# Mutational analysis of a minibinder designed against an acyl-CoA thioesterase

Target, an acyl-CoA thioesterase from Pseudomonadota: MNPHVFDQAIALTATADGEYTGATSPAYANMVGPFGGITAATVLNAVMLHPALLGEPLSLTVNFCAAMADGPFTVSAQPVRTNRSTQHWVMAVTQITASGDTETVVTASAVTAARRETWS

Starting minibinder, 93 residues: HEVKRLNIKFDLGPPFVPVEEIVFDPESGRYLHSFYLFVFTRDEKRIEEVKKRVEKRAEEAKKEYPEIEDVKVSFHLAKHFLMTAVTFILRPS

Here is the predicted structure of the unmutated complex.
Amino acid sequence: MNPHVFDQAIALTATADGEYTGATSPAYANMVGPFGGITAATVLNAVMLHPALLGEPLSLTVNFCAAMADGPFTVSAQPVRTNRSTQHWVMAVTQITASGDTETVVTASAVTAARRETWS
Amino acid sequence: HEVKRLNIKFDLGPPFVPVEEIVFDPESGRYLHSFYLFVFTRDEKRIEEVKKRVEKRAEEAKKEYPEIEDVKVSFHLAKHFLMTAVTFILRPS
């Protein structure tokens, strides 16, 4: 796998804390299988880029609510609960329809934690 | 159209729940049932173990579920995680 292509496919531009813009990647347009995975990885990347991030990802849950159109999208990621060693995150991906309406195409949640070097 | 969900577990450590997606691929005319497995490690030995477990389970599942026509496995390493995509291509119902 060319890691340059994957990093570009999940790239996001911050417009505010926890608000990002991105676009679907033409590099994955003809591949069987990983398009939803690219979207899920992009949503996780939004958490990783957030300035309030505590620790590292522990879990990720993603709901593919509607078909995602090719082109631009917005990702939101918010730390909705911060504990001593964990954070709980909610995320969404939205797109603007042709009529100008905002449509939620993905919802997600994650947990991050202060991690030890060993998994235990 | 109802698409049968594959009940496949990838034993990558507890607790683990893969991200799943079922879509229709108009190019092939097949339903795809994809499992996206996120492993939050940069340890090369752990990554190699995950790859072996995923590939073995994908081959076993192909034999276990006659509705599976084929399987595609890919591994995508990002800065903070390994994402594994396992896509089962389903025979027409």

The target site combines helical residues (Pro3, Phe6, Asp7, Ile10, Pro34, Gly36, Gly37, Ile38, Ala40, Ala41, Leu44, Met48), strand residues (Pro57 to Leu60, Val62, Phe64) and loop residues (Met1, Tyr28, Val32, Gly33). The binder covers this largely nonpolar surface with four strands.

All structures, and all gains, losses and ties, are computed rather than measured. Each step is compared with the parent, the best design up to that point. Mutations are always in the binder, and target residues are identified as such.

## Step 1: Val19Leu and His76Phe

Val19, in strand 1, rests on target Leu60, Val62 and Phe64, while His76, in strand 3, lies against target Phe6 and Tyr28. The variant ranks worse and is discarded. Leu19 only grazes target Ala40 and Val62, and Phe76 trades target Tyr28 for Met1. Both larger side chains give up existing contacts, so either could be responsible.

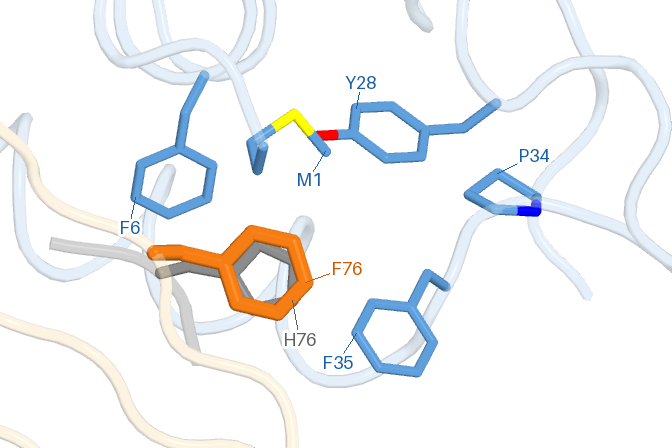
His76Phe near target Met1, Phe6 and Tyr28, with the old side chain in gray, the new one in orange and target residues in blue. In every panel, a dashed line is a polar contact in that particular model; a bond that most other predictions lack is treated as absent in the text.

## Step 2: Tyr36Phe and Phe81Pro

Tyr36, in strand 2, hydrogen-bonds to the backbone of target Gly33 and covers target Pro34, Gly36, Gly37 and Phe64. Phe81, in strand 4, contacts target Phe6, Ala41 and Leu44. The pair is expected to reduce affinity, so the parent stays. Phe36 lacks the hydroxyl for that bond, and Pro81 hardly reaches target Phe6. Proline also has no amide hydrogen and may disturb the strand.

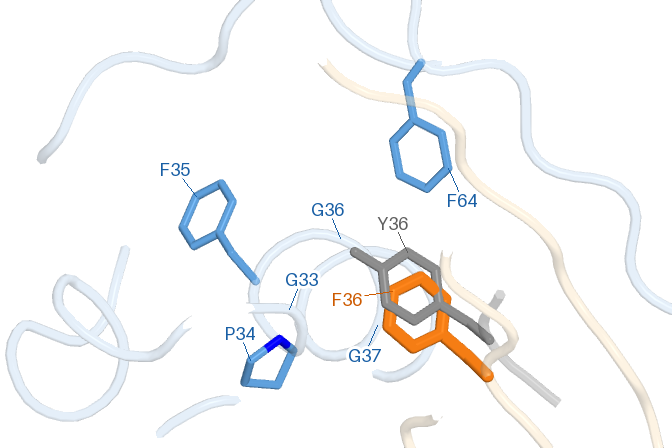
Tyr36Phe beside target Gly33, Pro34, Gly36, Gly37 and Phe64.

## Step 3: Phe40Val and Phe81Leu

Phe40, in strand 2, sits on target Leu44 and Pro57, and Phe81 meets Leu44 as well. Replacing both is predicted to be helpful, and the variant becomes the parent. Val40 contacts target Met48 and Pro57, Leu81 touches its surroundings lightly, and binder Val17 gains target Pro57, Leu58 and Ser59. Removing two bulky rings may let the sheet settle more comfortably.

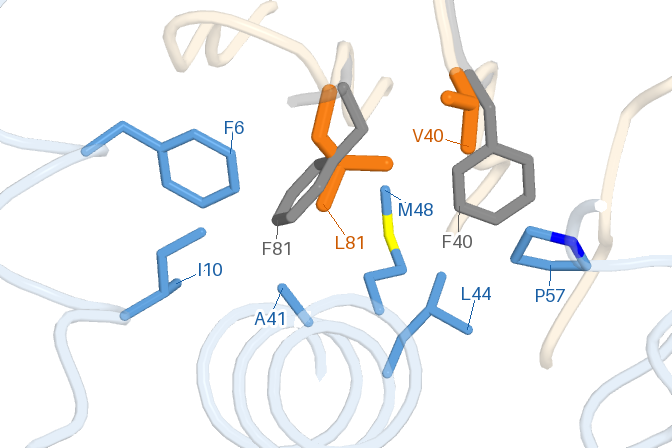
Phe40Val and Phe81Leu near target Phe6, Leu44, Met48 and Pro57, with the old binder laid onto the new pose.

## Step 4: Leu77Ile and Leu81Val

Leu77, in strand 3, brushes target Pro3, Phe6 and Asp7, and Leu81 loosely meets target Phe6, Ile10, Ala41 and Leu44. This design ranks worse and is not kept. Ile77 makes the same faint contacts, but Val81 retains only a slight touch on target Phe6, and binder Val40 loses target Met48. Valine is plausibly too short for position 81.

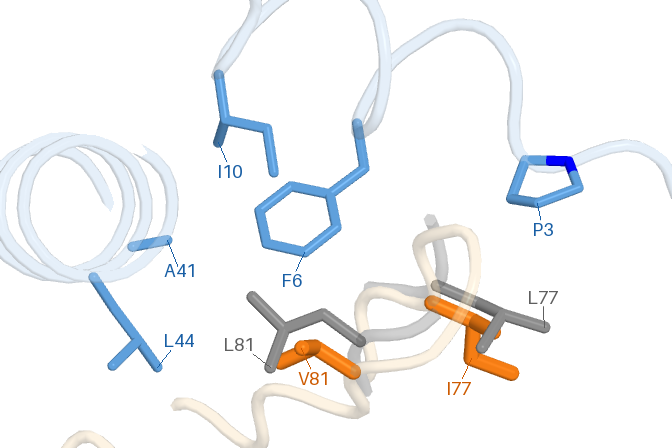
Leu77Ile and Leu81Val with target Pro3, Phe6, Ile10, Ala41 and Leu44.

## Step 5: Val19Leu and Lys79Arg

Val19 contacts target Leu60 and Val62, and the loop residue Lys79 forms a backbone hydrogen bond to target Asp7. The mutations are predicted to be harmful and are dropped. Arg79 preserves the bond, whereas Leu19 loses target Leu60, as in step 1. Compact, β-branched valine appears to fit the target strand better.

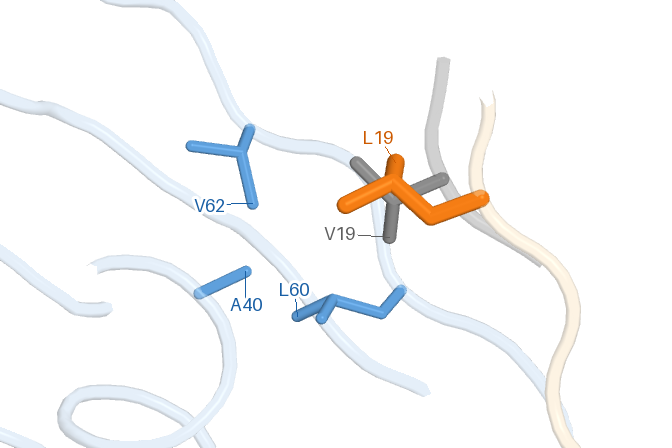
Val19Leu facing target Ala40, Leu60 and Val62.

## Step 6: Phe38Tyr and Phe75Leu

Phe38, in strand 2, lies on target Ala40, Ala41 and Leu44, while Phe75, in strand 3, skims target Met1. The ranking is essentially unchanged, and the parent is retained. Tyr38 keeps the packing and adds a hydrogen bond to the backbone of target Gly37, and Leu75 has no stable contact. The new bond may only repay the cost of taking the hydroxyl out of water.

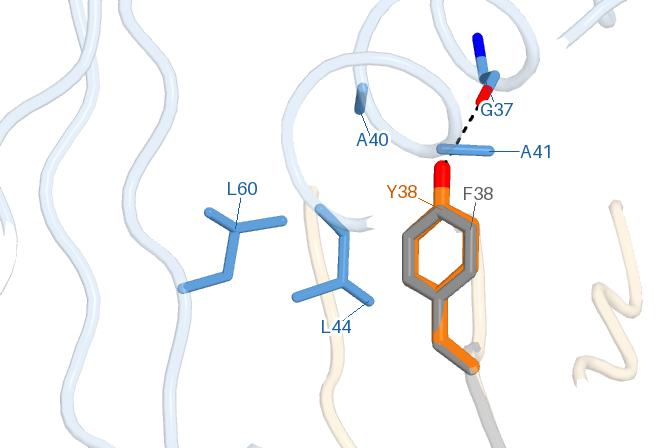
Phe38Tyr over target Gly37, Ala40, Ala41 and Leu44.

## Step 7: Phe38Tyr and His76Ile

The same mutation on the target's Ala40–Leu44 patch is paired with one at His76, which contacts target Phe6 and both packs against and hydrogen-bonds to target Tyr28. The result ranks far worse and is rejected. Tyr38 behaves as before, but Ile76 contacts target Met1 and Phe6 and abandons Tyr28. Since step 6 tolerates Tyr38, losing histidine's polar ring is the likelier cause.

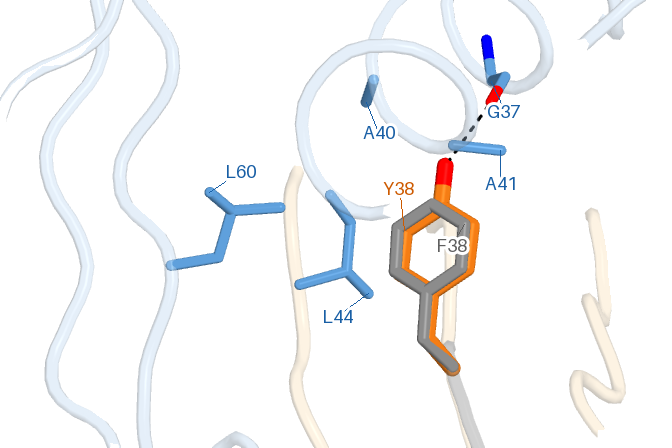
Phe38Tyr with target Gly37, Ala40, Ala41, Leu44 and Leu60.

## Step 8: Phe38Trp and His80Met

Phe38 covers target Ala40, Ala41 and Leu44, whereas the loop residue His80 has no persistent partner. The pair is expected to reduce affinity sharply, and the parent stands. The variant cannot be placed on the target with confidence, so its contacts are unknown. The indole may be too large to fit against the helix, though Met80 cannot be excluded.

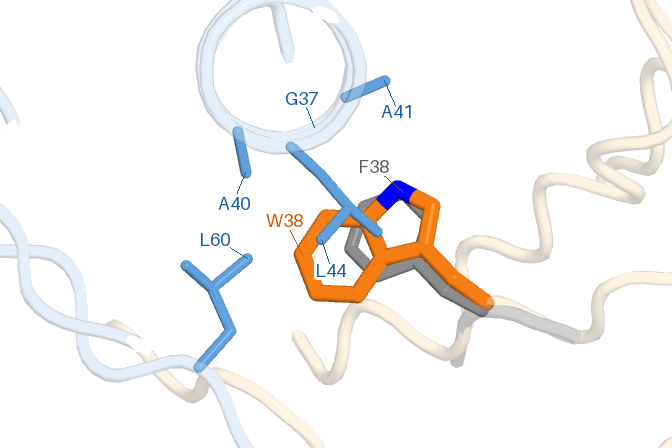
Phe38Trp near target Ala40, Ala41 and Leu44, with the variant laid onto the earlier design's pose.

## Step 9: Tyr36His and Phe38Ile

In this parent, Tyr36 lies over target Pro34, Gly36 and Gly37, and Phe38 over target Ala40, Ala41 and Leu44. The changes are predicted to be harmless but bring no gain and are not adopted. His36 keeps its packing and hydrogen-bonds to the backbone of target Gly37. Ile38 loses target Leu44, perhaps offset by new contacts of binder Val19 with target Ala40 and Phe64.

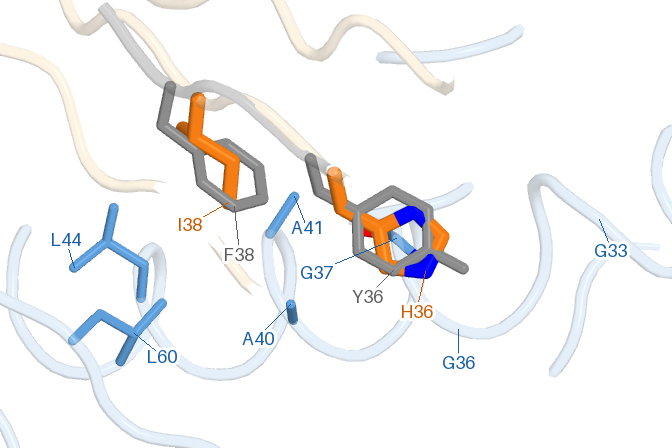
Tyr36His and Phe38Ile along target Gly36, Gly37, Ala40, Ala41 and Leu44.

## Step 10: His33Gln and Ala78Gly

His33, in strand 2, makes no lasting target contact, and Ala78, in a loop, presses on target Phe6 and Asp7. The variant ranks better and takes over as the parent. Gln33 also stays clear of the target, Gly78 only brushes target Pro3, Phe6 and Asp7, and binder Leu81 now packs on Phe6. Glycine may let the loop relax, but the contacts do not settle which mutation helps.

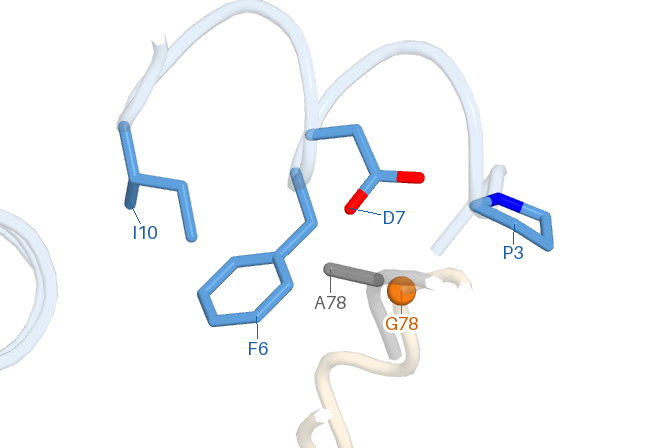
Ala78Gly next to target Pro3, Phe6, Asp7 and Ile10.

## Step 11: Pro18Ser and Ser34Asn

Pro18, in strand 1, grazes target Leu60, and Ser34, in strand 2, grazes target Gly33. No clear change in affinity is predicted, so the parent remains. Ser18 and Asn34 make the same marginal contacts, suggesting that these positions contribute little.

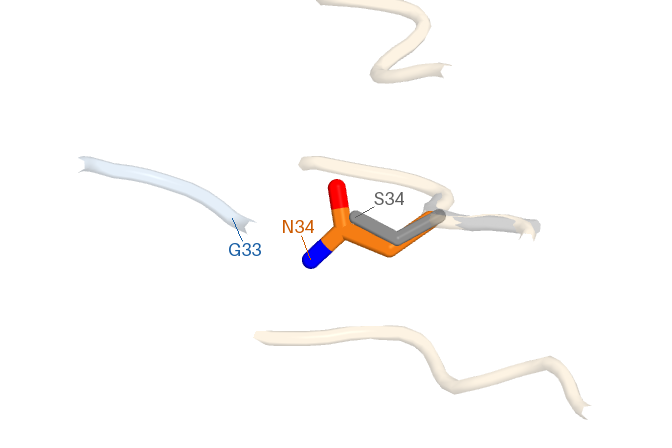
Ser34Asn beside target Gly33.

## Step 12: Phe38Tyr and Met83Gln

Phe38 rests on target Ala40, Ala41 and Leu44, and Met83, in strand 4, spans target Phe6, Gly37 and Ile38. This combination ranks worse and is set aside. Tyr38 again bonds to the backbone of target Gly37, while Gln83 loses target Ile38. A polar amide probably suits this hydrophobic spot less well than methionine does.

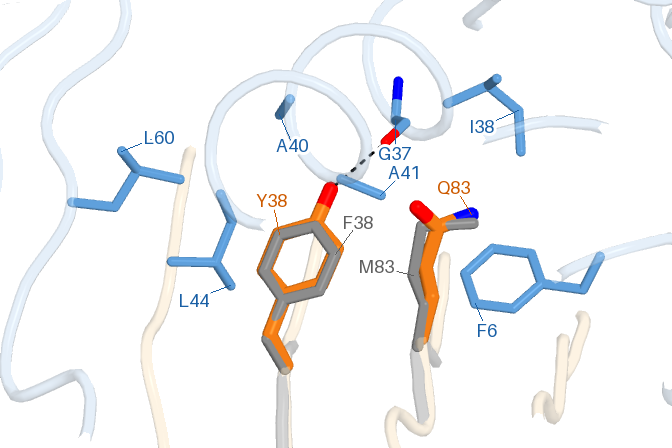
Phe38Tyr and Met83Gln with target Phe6, Gly37, Ile38, Ala40, Ala41 and Leu44.

## Step 13: Pro66Glu and Thr87Asn

Pro66 lies in a loop with no regular target contact, and Thr87, in strand 4, just reaches target Gly33. The predicted effect is neutral, and neither mutation is kept. Glu66 finds no partner and Asn87 merely skims target Gly33 and Pro34, consistent with both lying outside the core of the interface.

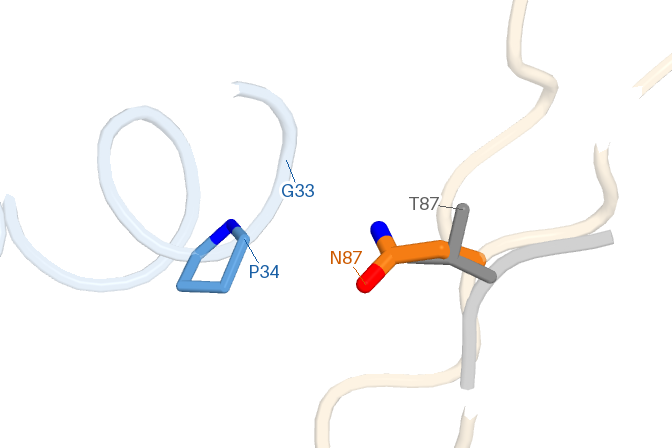
Thr87Asn near target Gly33 and Pro34.

## Step 14: Tyr36Trp and Leu81Tyr

Tyr36 covers target Gly33, Gly36 and Gly37 and hydrogen-bonds to the Gly33 backbone, while Leu81 contacts target Phe6. The pair is predicted to be very harmful and is discarded. Trp36 reaches target Phe64 but loses Gly33 and the bond. Tyr81 contacts target Phe6 and Ala41, bonding to the latter's backbone. The bulky indole, a hydroxyl in nonpolar surroundings, or both could explain the drop.

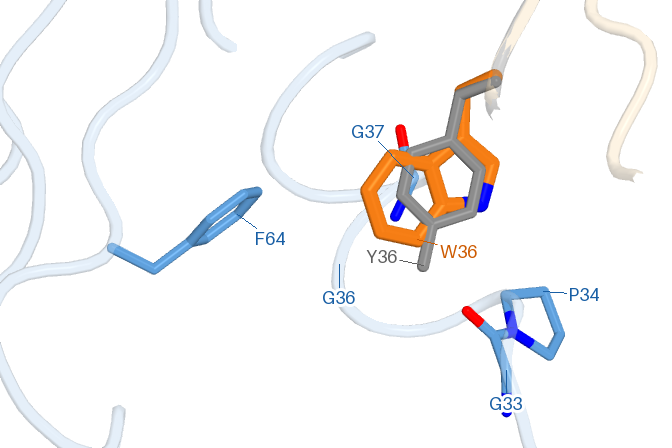
Tyr36Trp over target Gly33, Pro34, Gly36, Gly37 and Phe64.

## Step 15: Leu81Phe and Thr87Asn

Leu81, on target Phe6, reverts to its starting residue, and Thr87, at the edge of target Gly33, changes as in step 13. The variant ranks level with the parent, which is retained. Phe81 spreads across target Phe6, Ile10, Ala41, Leu44 and Met48, while binder Val40 loses Met48. Since the ring is tolerated here, the gain in step 3 may owe more to Val40.

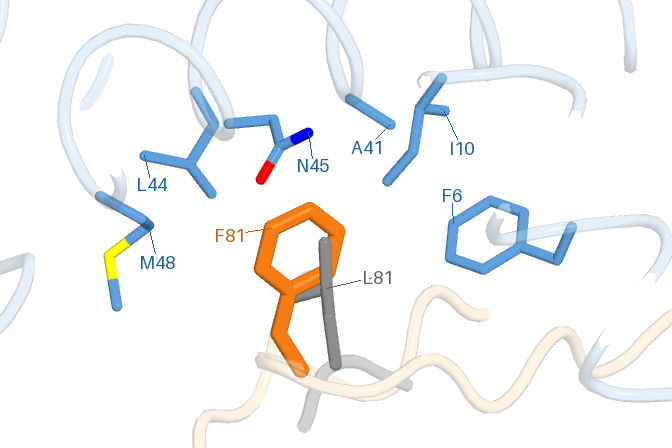
Leu81Phe among target Phe6, Ile10, Ala41, Leu44 and Met48.

## Step 16: Phe38Tyr and Met83Phe

Phe38 sits on target Ala40, Ala41 and Leu44, and Met83 on target Phe6, Gly37 and Ile38. Predicted affinity holds about steady, and the parent is unchanged. Tyr38 repeats its backbone bond, and Phe83 keeps methionine's partners while adding target Pro34. This variant differs from that of step 12 only at position 83, supporting a preference for a nonpolar side chain there.

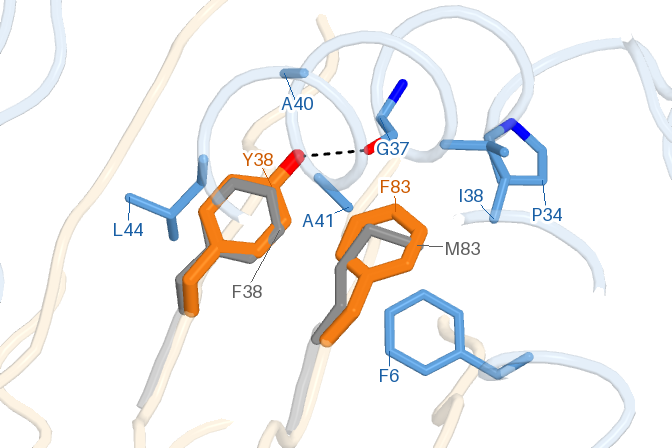
Phe38Tyr and Met83Phe with target Phe6, Pro34, Gly37, Ile38, Ala40, Ala41 and Leu44.

## Step 17: Glu20Met and Tyr36Arg

Glu20, in strand 1, lightly touches target Phe64, and Tyr36 lies across target Gly33, Gly36 and Gly37. These mutations are expected to reduce affinity and are not carried forward. Met20 has no stable contact. Arg36 hydrogen-bonds to the backbones of target Val32 and Gly37 but packs only on Gly37. A flexible, charged chain probably covers the glycine-rich surface less well than a ring.

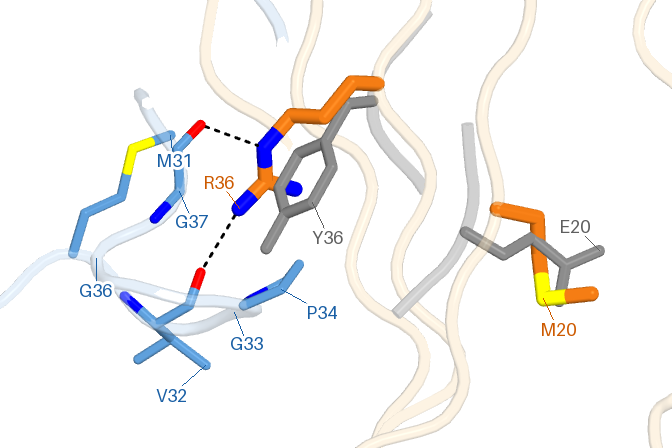
Tyr36Arg and Glu20Met with target Val32, Gly33, Gly36 and Gly37.

## Step 18: Leu32Ala and Phe38Leu

Leu32, in strand 2, contacts target Val32, and Phe38 contacts target Ala40, Ala41 and Leu44. The pair is predicted to be harmless, without displacing the parent. Ala32 loses its contact, but Leu38 keeps phenylalanine's partners, and binder Val19 and Tyr36 gain target Phe64. Position 38 evidently does not require a ring.

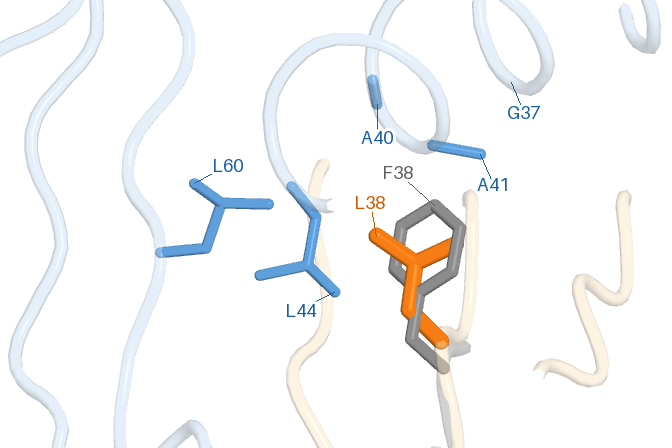
Phe38Leu facing target Ala40, Ala41 and Leu44.

## Final design

The best design comes from step 10 and carries His33Gln, Phe40Val, Ala78Gly and Phe81Leu. It ranks far better than the start, and its interface is predicted with confidence.

Final sequence: HEVKRLNIKFDLGPPFVPVEEIVFDPESGRYLQSFYLFVVTRDEKRIEEVKKRVEKRAEEAKKEYPEIEDVKVSFHLGKHLLMTAVTFILRPS

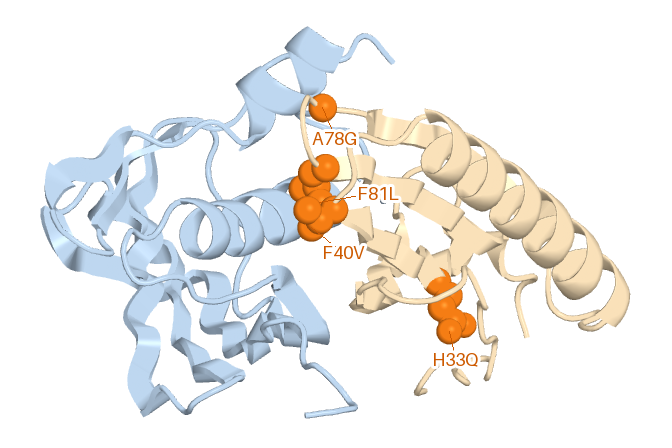
The final complex, with the target in pale blue, the binder in pale orange and side chains that differ from the start as orange spheres.

## What the predictions favor

Because mutations come in pairs, these preferences are inferences. The predictions favor compact hydrophobic residues along the target strand, with binder Val17 on target Pro57 to Leu60, Val19 on target Leu60 and Val62, and Val40 on target Met48 and Pro57. Binder position 38, over target Ala40, Ala41 and Leu44, accepts Phe, Leu, Ile or Tyr. Around target Phe6, they favor Leu or Phe at binder position 81 and Met or Phe at 83, with glycine at 78 a possible help.

Two positions appear to want a modest ring that can hydrogen-bond: Tyr or His at binder position 36, over the target's glycine-rich stretch, and His at 76, against target Tyr28. Binder Lys79 bonds to target Asp7 through its backbone, and Glu21 packs on target Phe64.

The predictions argue against Leu at binder position 19; Phe, Trp or Arg at 36; Trp at 38; Phe or Ile at 76; Pro, Val or Tyr at 81; and Gln at 83. Added bulk or hydrogen bonds bring no reliable gain, and both predicted improvements include a smaller side chain at the interface.